Designing a minibinder for an archaeal winged-helix domain

The target was an archaeal protein containing an E2F/DP family winged-helix DNA-binding domain, and the sequence used may be only part of it. The site ran along a helical face and onto neighboring strands. The binder was a 64-residue, mainly helical protein. Nothing was measured in a lab: every structure was modelled, and every effect was judged from the predicted interface.

Target sequence: MPNLEEITRKTIKLLKTSGEALTAEEIASKLNVKKRRVYDVLAVLSATNLIQIRKRGRKQVARWVGLEETSKGLTVEGRGVRIKAEIIGKVVTYPNEVVIFFKGEKATVSPLS

Starting binder sequence: MSITEMLLNIIIKTDGDFDEAFERVREIEERSGGSPEAIELYRLLVQAEKKYKELRPDSDDDDD

Predicted starting complex, target first:
């Protein structure tokens, strides 16, 4: 009896090898699992930017994009960046990234010279 | 471990129960004293629940 962990691994493998966008119904059919479980998996993968959801008619389809899609941000050369916003909220620092939450609607990013 | 992998592990360990997943993240935030990592994890979990609701159509038609 497949659990959510197994379904997640199988869904990722299916989407990676398929190369095509698939509906939740197609994924559920190919893996012989309930659509409810597939929706759980797709939601997590979409929120983490590992898949892309698009519409195909009235249905939504999922396509594997992987972590390379997370690299489509701004590239800044130099020693650092200046970030200006109306109000800067929380700042999250990881070894190789920083996530900055703003309390306004936009922020400006510029290089330090 | 990336923040993405942390989110996946939480969803897997809670078997797709978002209420339990939120509780797991709240516990991480409390233990870390509101660490930036826990706050981002919470934000991603909110997005995951939102995506789930957007992906799941009117359930009566698709739950054959």
């Amino acid at each position: 009896m497949p659990n959510l962990e197994e379904i997640t691994r199988k869904t990722i493998k299916l989407l990676k090898t398929s190369g095509e966008a698939l509906t939740a119904e197609e994924i559920a059919s190919k893996l012989n699992v309930k659509k409810r479980r597939v929706y759980d998996v797709l939601a997590v993968l979409s929120a983490t930017n590992l898949i892309q959801i698009r519409k195909r008619g009235r249905k939504q389809v999922a396509r594997w994009v992987g972590l390379e899609e997370t690299s489509k941000g701004l590239t800044v050369e130099g020693r650092g960046v200046r970030i200006k916003a109306e109000i800067i909220g929380k700042v999250v620092t990881y070894p190789n990234e920083v996530v900055i939450f703003f309390k306004g609607e936009k922020a400006t990013v510029s290089p330090l010279s | 471990m990336s923040i993405t992998e942390m989110l996946l592990n939480i969803i897997i360990k809670t078997d797709g129960d978002f209420d339990e997943a939120f509780e797991r993240v709240r516990e991480i935030e409390e233990r870390s004293g509101g660490s930036p990592e826990a706050i981002e994890l919470y934000r991603l979990l909110v997005q995951a629940e939102k995506k789930y609701k957007e992906l799941r159509p009117d359930s009566d038609d698709d739950d054959d």

In the starting model, the binder's first helix lay against target Val44 and Thr48. Its third helix stretched from target Val92, Tyr94 and Phe101 at one end to Tyr39 and Ala43 at the other, followed by an acidic tail. Each variant was built from the best design so far, called the reference, and compared with it.

1. A48F/P57E in the binder was predicted to disfavor binding to the target. The model could no longer place the binder reliably, so the new contacts were unknown. Binder Ala48 had just grazed target Ala43, Val44 and Ala47, and binder Pro57 had rested on target Tyr39. A phenyl ring may have been too large for that gap, though losing the rigid proline could also have mattered. The starting design remained the reference.

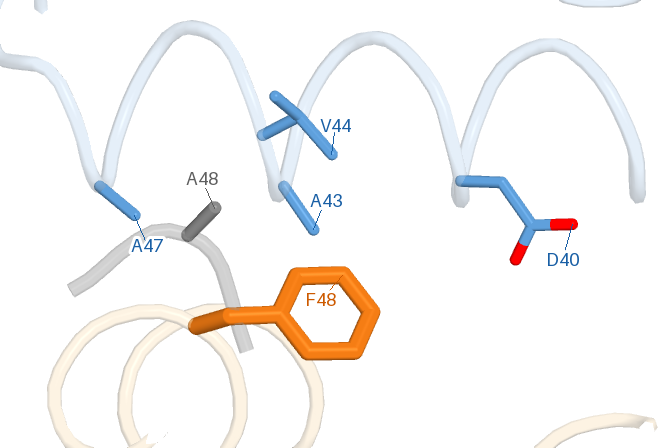
A48F beside target Asp40, Ala43, Val44 and Ala47, with the old side chain gray, the new one orange and the target's residues blue. Here and below, any dashes link polar atoms that lie close in one sampled model; the discussion ignores those that don't recur across predictions.

2. Predicted affinity following T4K/R56Y decreased, and both changes were dropped. Binder Thr4 had touched target Thr48, while binder Arg56 had lain against target Tyr39, close to the like charge of target Arg36. Removing that repulsion might have seemed helpful, but no dependable complex emerged to show which change was responsible.

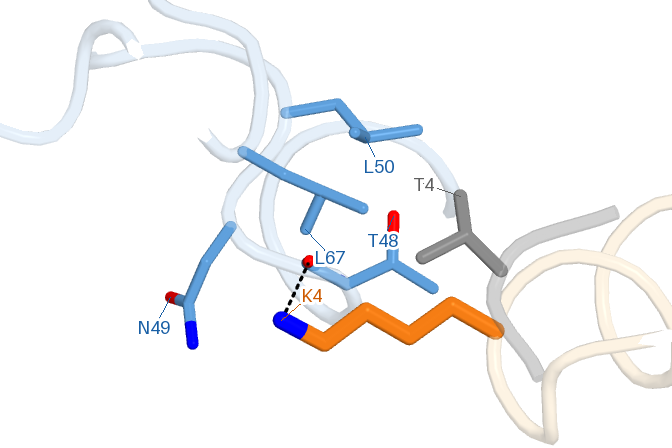
T4K near target Thr48, Asn49, Leu50 and Leu67.

3. With I12K/D15E/A48M/D61F, predicted binding went down. Again the binder's placement was uncertain. In the reference, binder Ile12 had met target Glu5, binder Asp15 had skimmed target Leu4 and Arg37, and binder Asp61 had made no lasting contact. A larger residue at binder position 48 was once more a suspect, but it was one of four changes. None was kept.

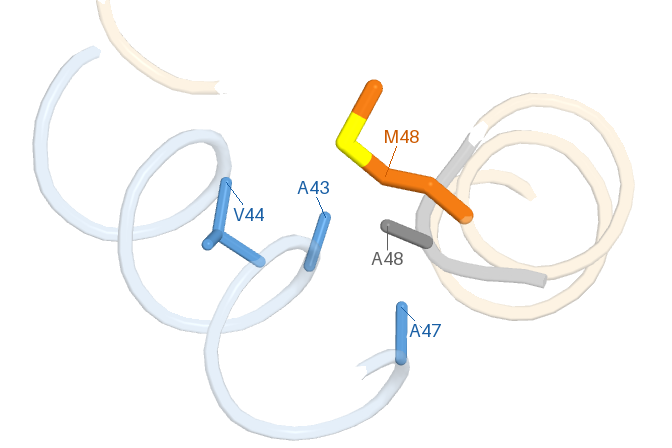
A48M facing target Ala43, Val44 and Ala47.

4. The modelled grip of the I3K/E37V/R56M variant neither tightened nor loosened. Binder Lys3 exchanged isoleucine's contact with target Tyr94 for a salt bridge to target Glu97. Binder Val37 lost the contact that glutamate had made with the same tyrosine, and binder Met56 stayed on target Tyr39 without a positive charge beside target Arg36. Better electrostatics may have offset poorer packing, and the reference stood.

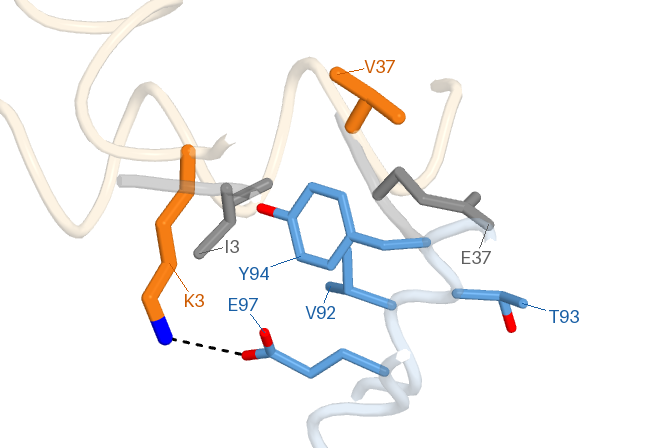
I3K and E37V near target Val92, Thr93, Tyr94 and Glu97.

5. I11T/A48K/E54D/D61G was predicted to disfavor binding and was discarded. The model found no convincing arrangement for the pair. Binder Ile11 had covered target Val44, and binder Glu54 had shared a backbone hydrogen bond with target Gln60. Threonine offers less nonpolar surface, and lysine at binder position 48 would bring length and charge to a nonpolar patch, so either could have contributed.

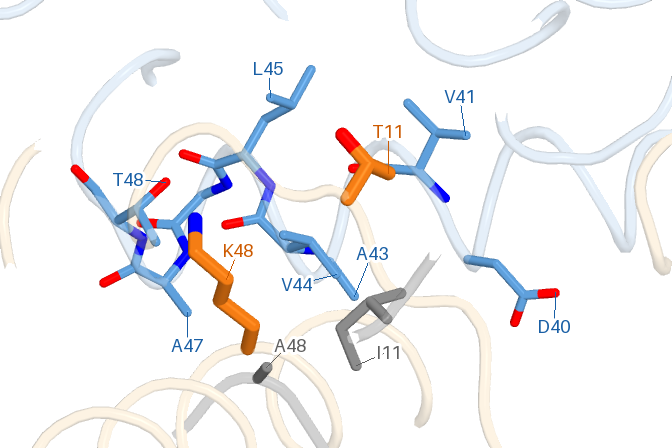
A48K and I11T overlaid on the reference pose, near target Asp40, Ala43, Val44, Ala47 and Thr48.

6. Following S2N/Q47R, predicted affinity increased. Binder Gln47 had hardly reached target Ala47. The longer arginine lay against that alanine and hydrogen-bonded both to its backbone and to target Asn49. Backbone carbonyls near a helix end are good partners for a guanidinium group. Binder position 2 made no steady contact before or after, so arginine was the likelier cause. This variant became the reference.

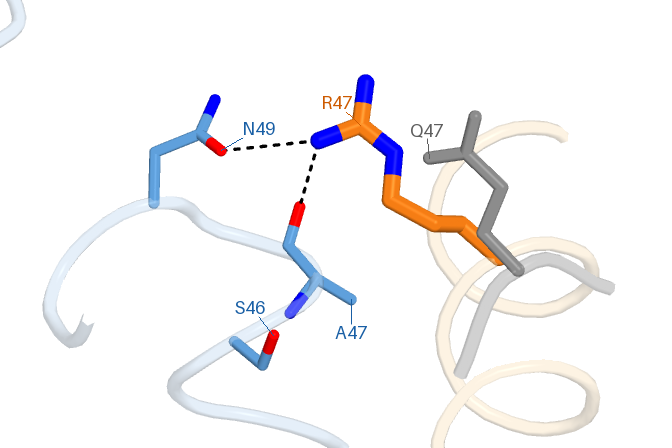
Q47R beside target Ser46, Ala47 and Asn49.

7. Computed binding went up with L8I/I11M/K51I, and all three changes were carried forward. Binder Ile51 kept lysine's contacts with target Ala43 and Ser46 and added Ala47, plausibly because a nonpolar side chain suited these small residues better than a charged one. Binder Met11 took over isoleucine's place on target Val44. There were losses too: binder Ile8 only brushed target Thr8 and Val44, where leucine had sat firmly, and binder Leu55 slipped off target Ala43.

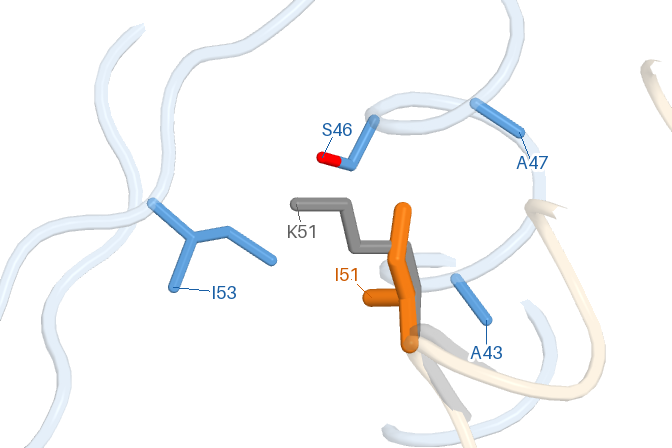
K51I with the earlier binder overlaid on the variant's pose, near target Ala43, Ser46, Ala47 and Ile53.

8. The predicted grip of the I3P/T4K/Y52W/S59N variant tightened, making it the new reference. The binder shifted on the target. Binder Pro3 settled against target Val92 and Tyr94, where Ile3 had by then lost steady contact. Binder Lys4 kept threonine's contact with target Thr48, hydrogen-bonded to its backbone, lay along target Tyr94 and formed a salt bridge with target Glu97. Binder Trp52 covered target Tyr39 and Ala43 and hydrogen-bonded to target Asp40, which tyrosine had merely touched in the reference. Binder Asn59 stayed clear, while binder Asn2, Ile8 and Pro36 gained contacts with target Tyr94, Val44 and Lys90, respectively. T4K had also been in variant 2, so its value apparently depended on the accompanying changes or the pose.

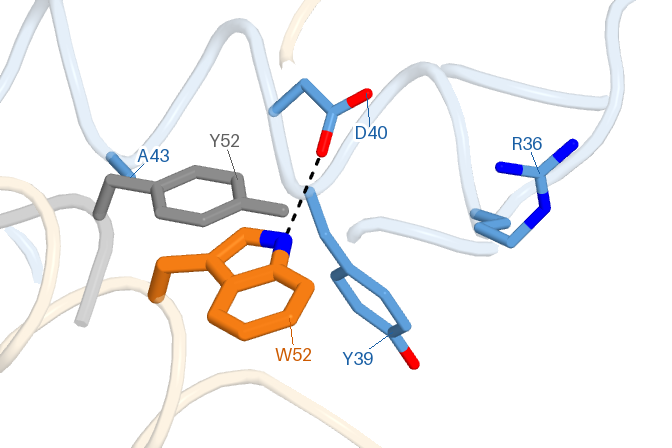
Y52W among target Arg36, Tyr39, Asp40 and Ala43.

9. K4M/G16F/I51L/D62L was predicted to disfavor binding strongly. Binder Met4 touched target Thr48 and Leu50 but lost lysine's hydrogen bond, salt bridge and contact with target Tyr94. Binder Asn2 and Glu40 also came away from that tyrosine, and binder Ile8 from target Val44. Binder Phe16 added contacts with target Leu4, Asp40 and Val44, binder Leu51 matched isoleucine's contacts, and binder Leu62 made none. The added nonpolar surface seemingly could not replace the network around the lysine, and the reference was retained.

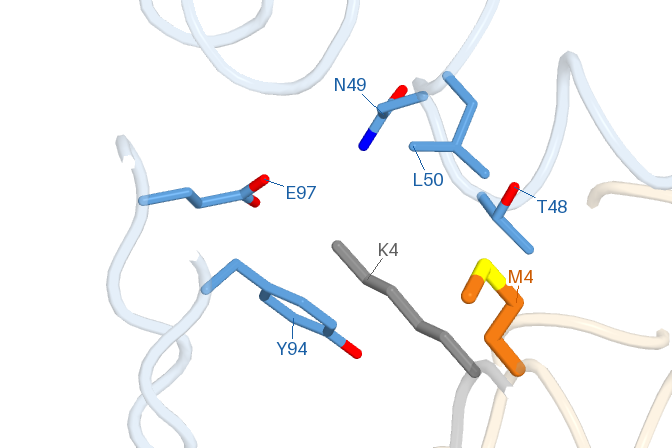
K4M near target Thr48, Asn49, Leu50, Tyr94 and Glu97.

10. Predicted affinity following K4A/N9D/W52F/R56Y decreased, so the variant was set aside. Binder Ala4 reached only target Thr48. Binder Phe52 still lay against target Tyr39, Asp40 and Ala43 but lacked tryptophan's hydrogen-bond donor. Binder Tyr56 touched target Arg36 as well as Tyr39, and binder Asp9 had no partner. Contacts with target Lys90, Val92 and Tyr94 were also lost elsewhere. Polar links had gone at both ends of the site, and their costs could not be separated.

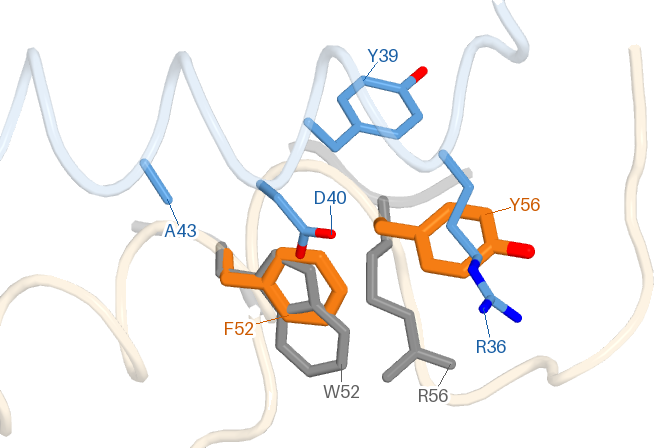
W52F and R56Y beside target Arg36, Tyr39, Asp40 and Ala43.

11. With M1S/F18Y/I39L/A48S, predicted binding went up, and this became the reference. The contacts did little to explain it. Binder Ser1 stayed off the target, binder Tyr18 came just within reach of target Ala43 and Val44, and binder Leu39 met target Phe101 as isoleucine had. Binder Ser48 grazed the same residues as alanine, suggesting that a small polar side chain could fit there.

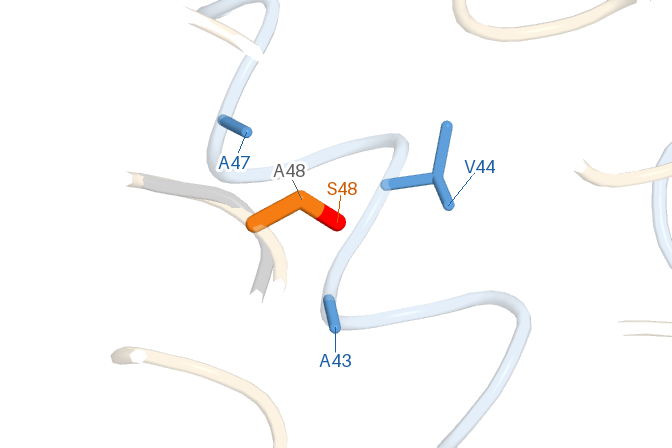
A48S facing target Ala43, Val44 and Ala47.

12. The modelled grip of the K4L/M11Y variant loosened sharply. Binder Tyr11 kept methionine's contact with target Val44, added target Leu4 and Asp40, and hydrogen-bonded to target Thr8. Binder Leu4, however, retained only target Thr48, while binder Asn2 and Glu40 lost their hold on target Tyr94 and binder Ile8 left target Val44. Losing the lysine was a likely cause, though the bulky tyrosine may also have displaced the helix. Neither change was kept.

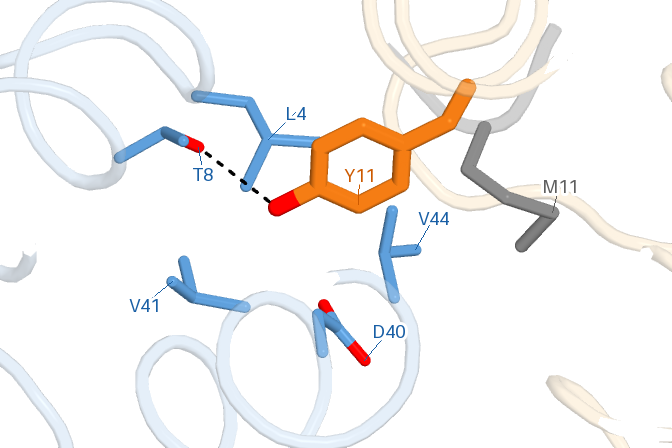
M11Y among target Leu4, Thr8, Asp40, Val41 and Val44.

13. P3F/S48Y/R56K/P57G was predicted to disfavor binding by a wide margin and was rejected. Binder Phe3 gave up proline's seat on target Val92 and Tyr94. Binder Lys4, although unchanged, lost target Tyr94 and Glu97. Binder Tyr48 pressed against target Asp40, Ala43 and Val44, binder Lys56 put a positive charge near target Arg36, and binder Gly57 made no contact. A few contacts appeared elsewhere, including a hydrogen bond from binder Asp58 to target Gln60, but either new ring may have levered the binder's amino terminus out of place.

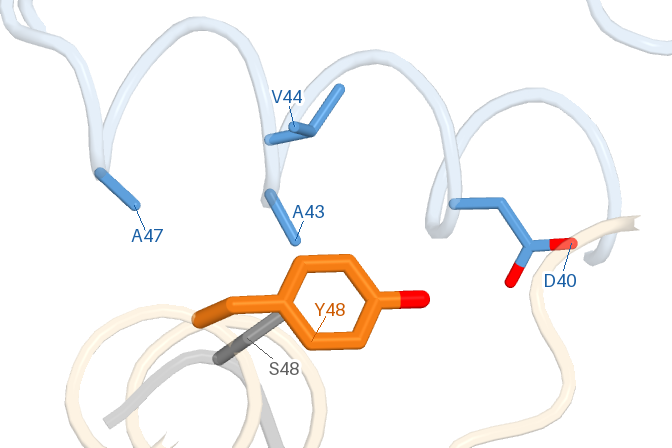
S48Y against target Asp40, Ala43, Val44 and Ala47.

14. Following E23A/R56Y/P57G, predicted affinity was maintained, and the reference stayed. Binder positions 23 and 57 had no steady contact in either form. Binder Tyr56 leaned on target Arg36 instead of Tyr39, which binder Asn59 now touched. This suggested a tolerant tail, and made R56Y and P57G less likely explanations for the losses in variants 10 and 13.

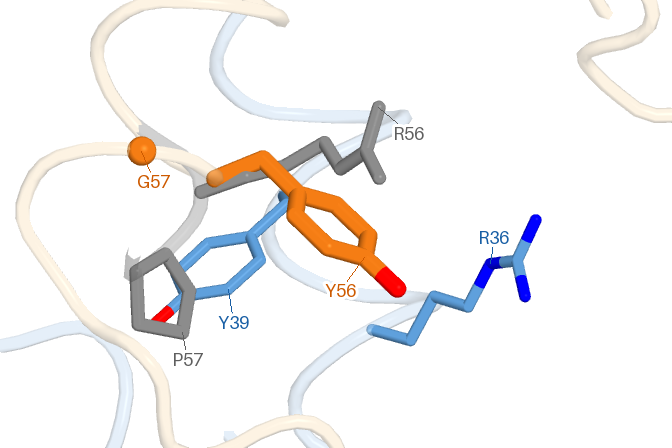
R56Y and P57G near target Arg36 and Tyr39.

15. With R43F/I51L, computed binding stayed put. Binder Phe43 touched target Lys90, whereas arginine had lain on target Phe101. Binder Leu51 reproduced isoleucine's contacts with target Ala43, Ser46 and Ala47, so it probably had not driven the loss in variant 9. Binder residues 2 to 4 shed some packing with target Val92 and Tyr94, but the Lys4 salt bridge survived. The reference was unchanged.

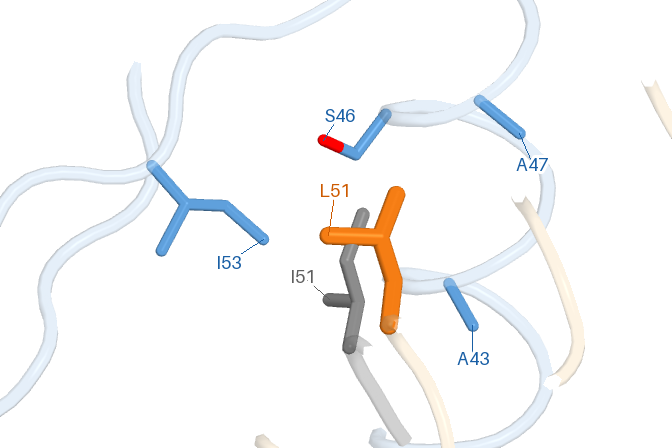
I51L beside target Ala43, Ser46, Ala47 and Ile53.

16. The predicted grip of the L7D/I8L variant loosened greatly, leaving no trustworthy model of the complex. Binder Leu7 and Ile8 had both covered target Val44. Since leucine had occupied binder position 8 in the starting design, the more probable culprit was aspartate, a charge that would be costly to bury against a valine. The variant was discarded.

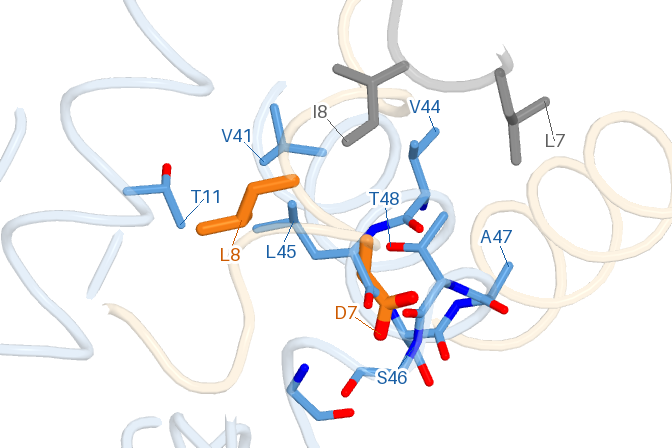
L7D and I8L overlaid on the reference pose, near target Val41, Val44, Leu45, Ala47 and Thr48.

The best design was variant 11, which combined its own changes with those of variants 6, 7 and 8. Its interface was modelled with confidence, and its predicted binding was far better than that of the start.

Final binder sequence: SNPKEMLINIMIKTDGDYDEAFERVREIEERSGGSPEALELYRLLVRSEKIWKELRPDNDDDDD

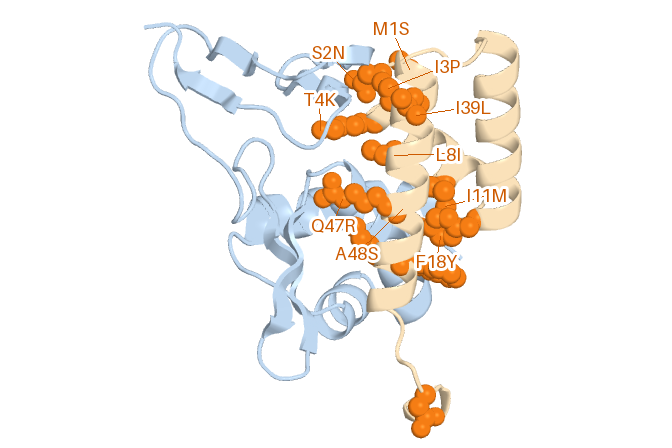
The whole final complex, with the target pale blue, the binder pale orange and side chains that differ from the start shown as orange spheres.

Because changes always came in groups, the preferences at single positions were inferences. The predictions favored a nonpolar center, with binder Leu7, Ile8 and Met11 over target Val44, isoleucine or leucine at binder position 51 over target Ala43, Ser46 and Ala47, and binder Leu55 among target Tyr39, Leu42 and Ile53. Binder position 48 did best as a small residue, alanine or serine.

Around that center, they favored side chains that could both pack and make polar links: binder Lys4 to target Thr48 and Glu97, Arg47 to target Ala47 and Asn49, and Trp52 to target Tyr39 and Asp40. Binder Pro3 and Glu40 held target Val92 and Tyr94, and binder Leu39 met target Phe101, while positions 56 and 57 appeared forgiving. The predictions argued against bulk at binder position 48, a charge at position 7, and nonpolar replacements for Lys4 once it had paired with target Glu97, even when the variant made new contacts elsewhere.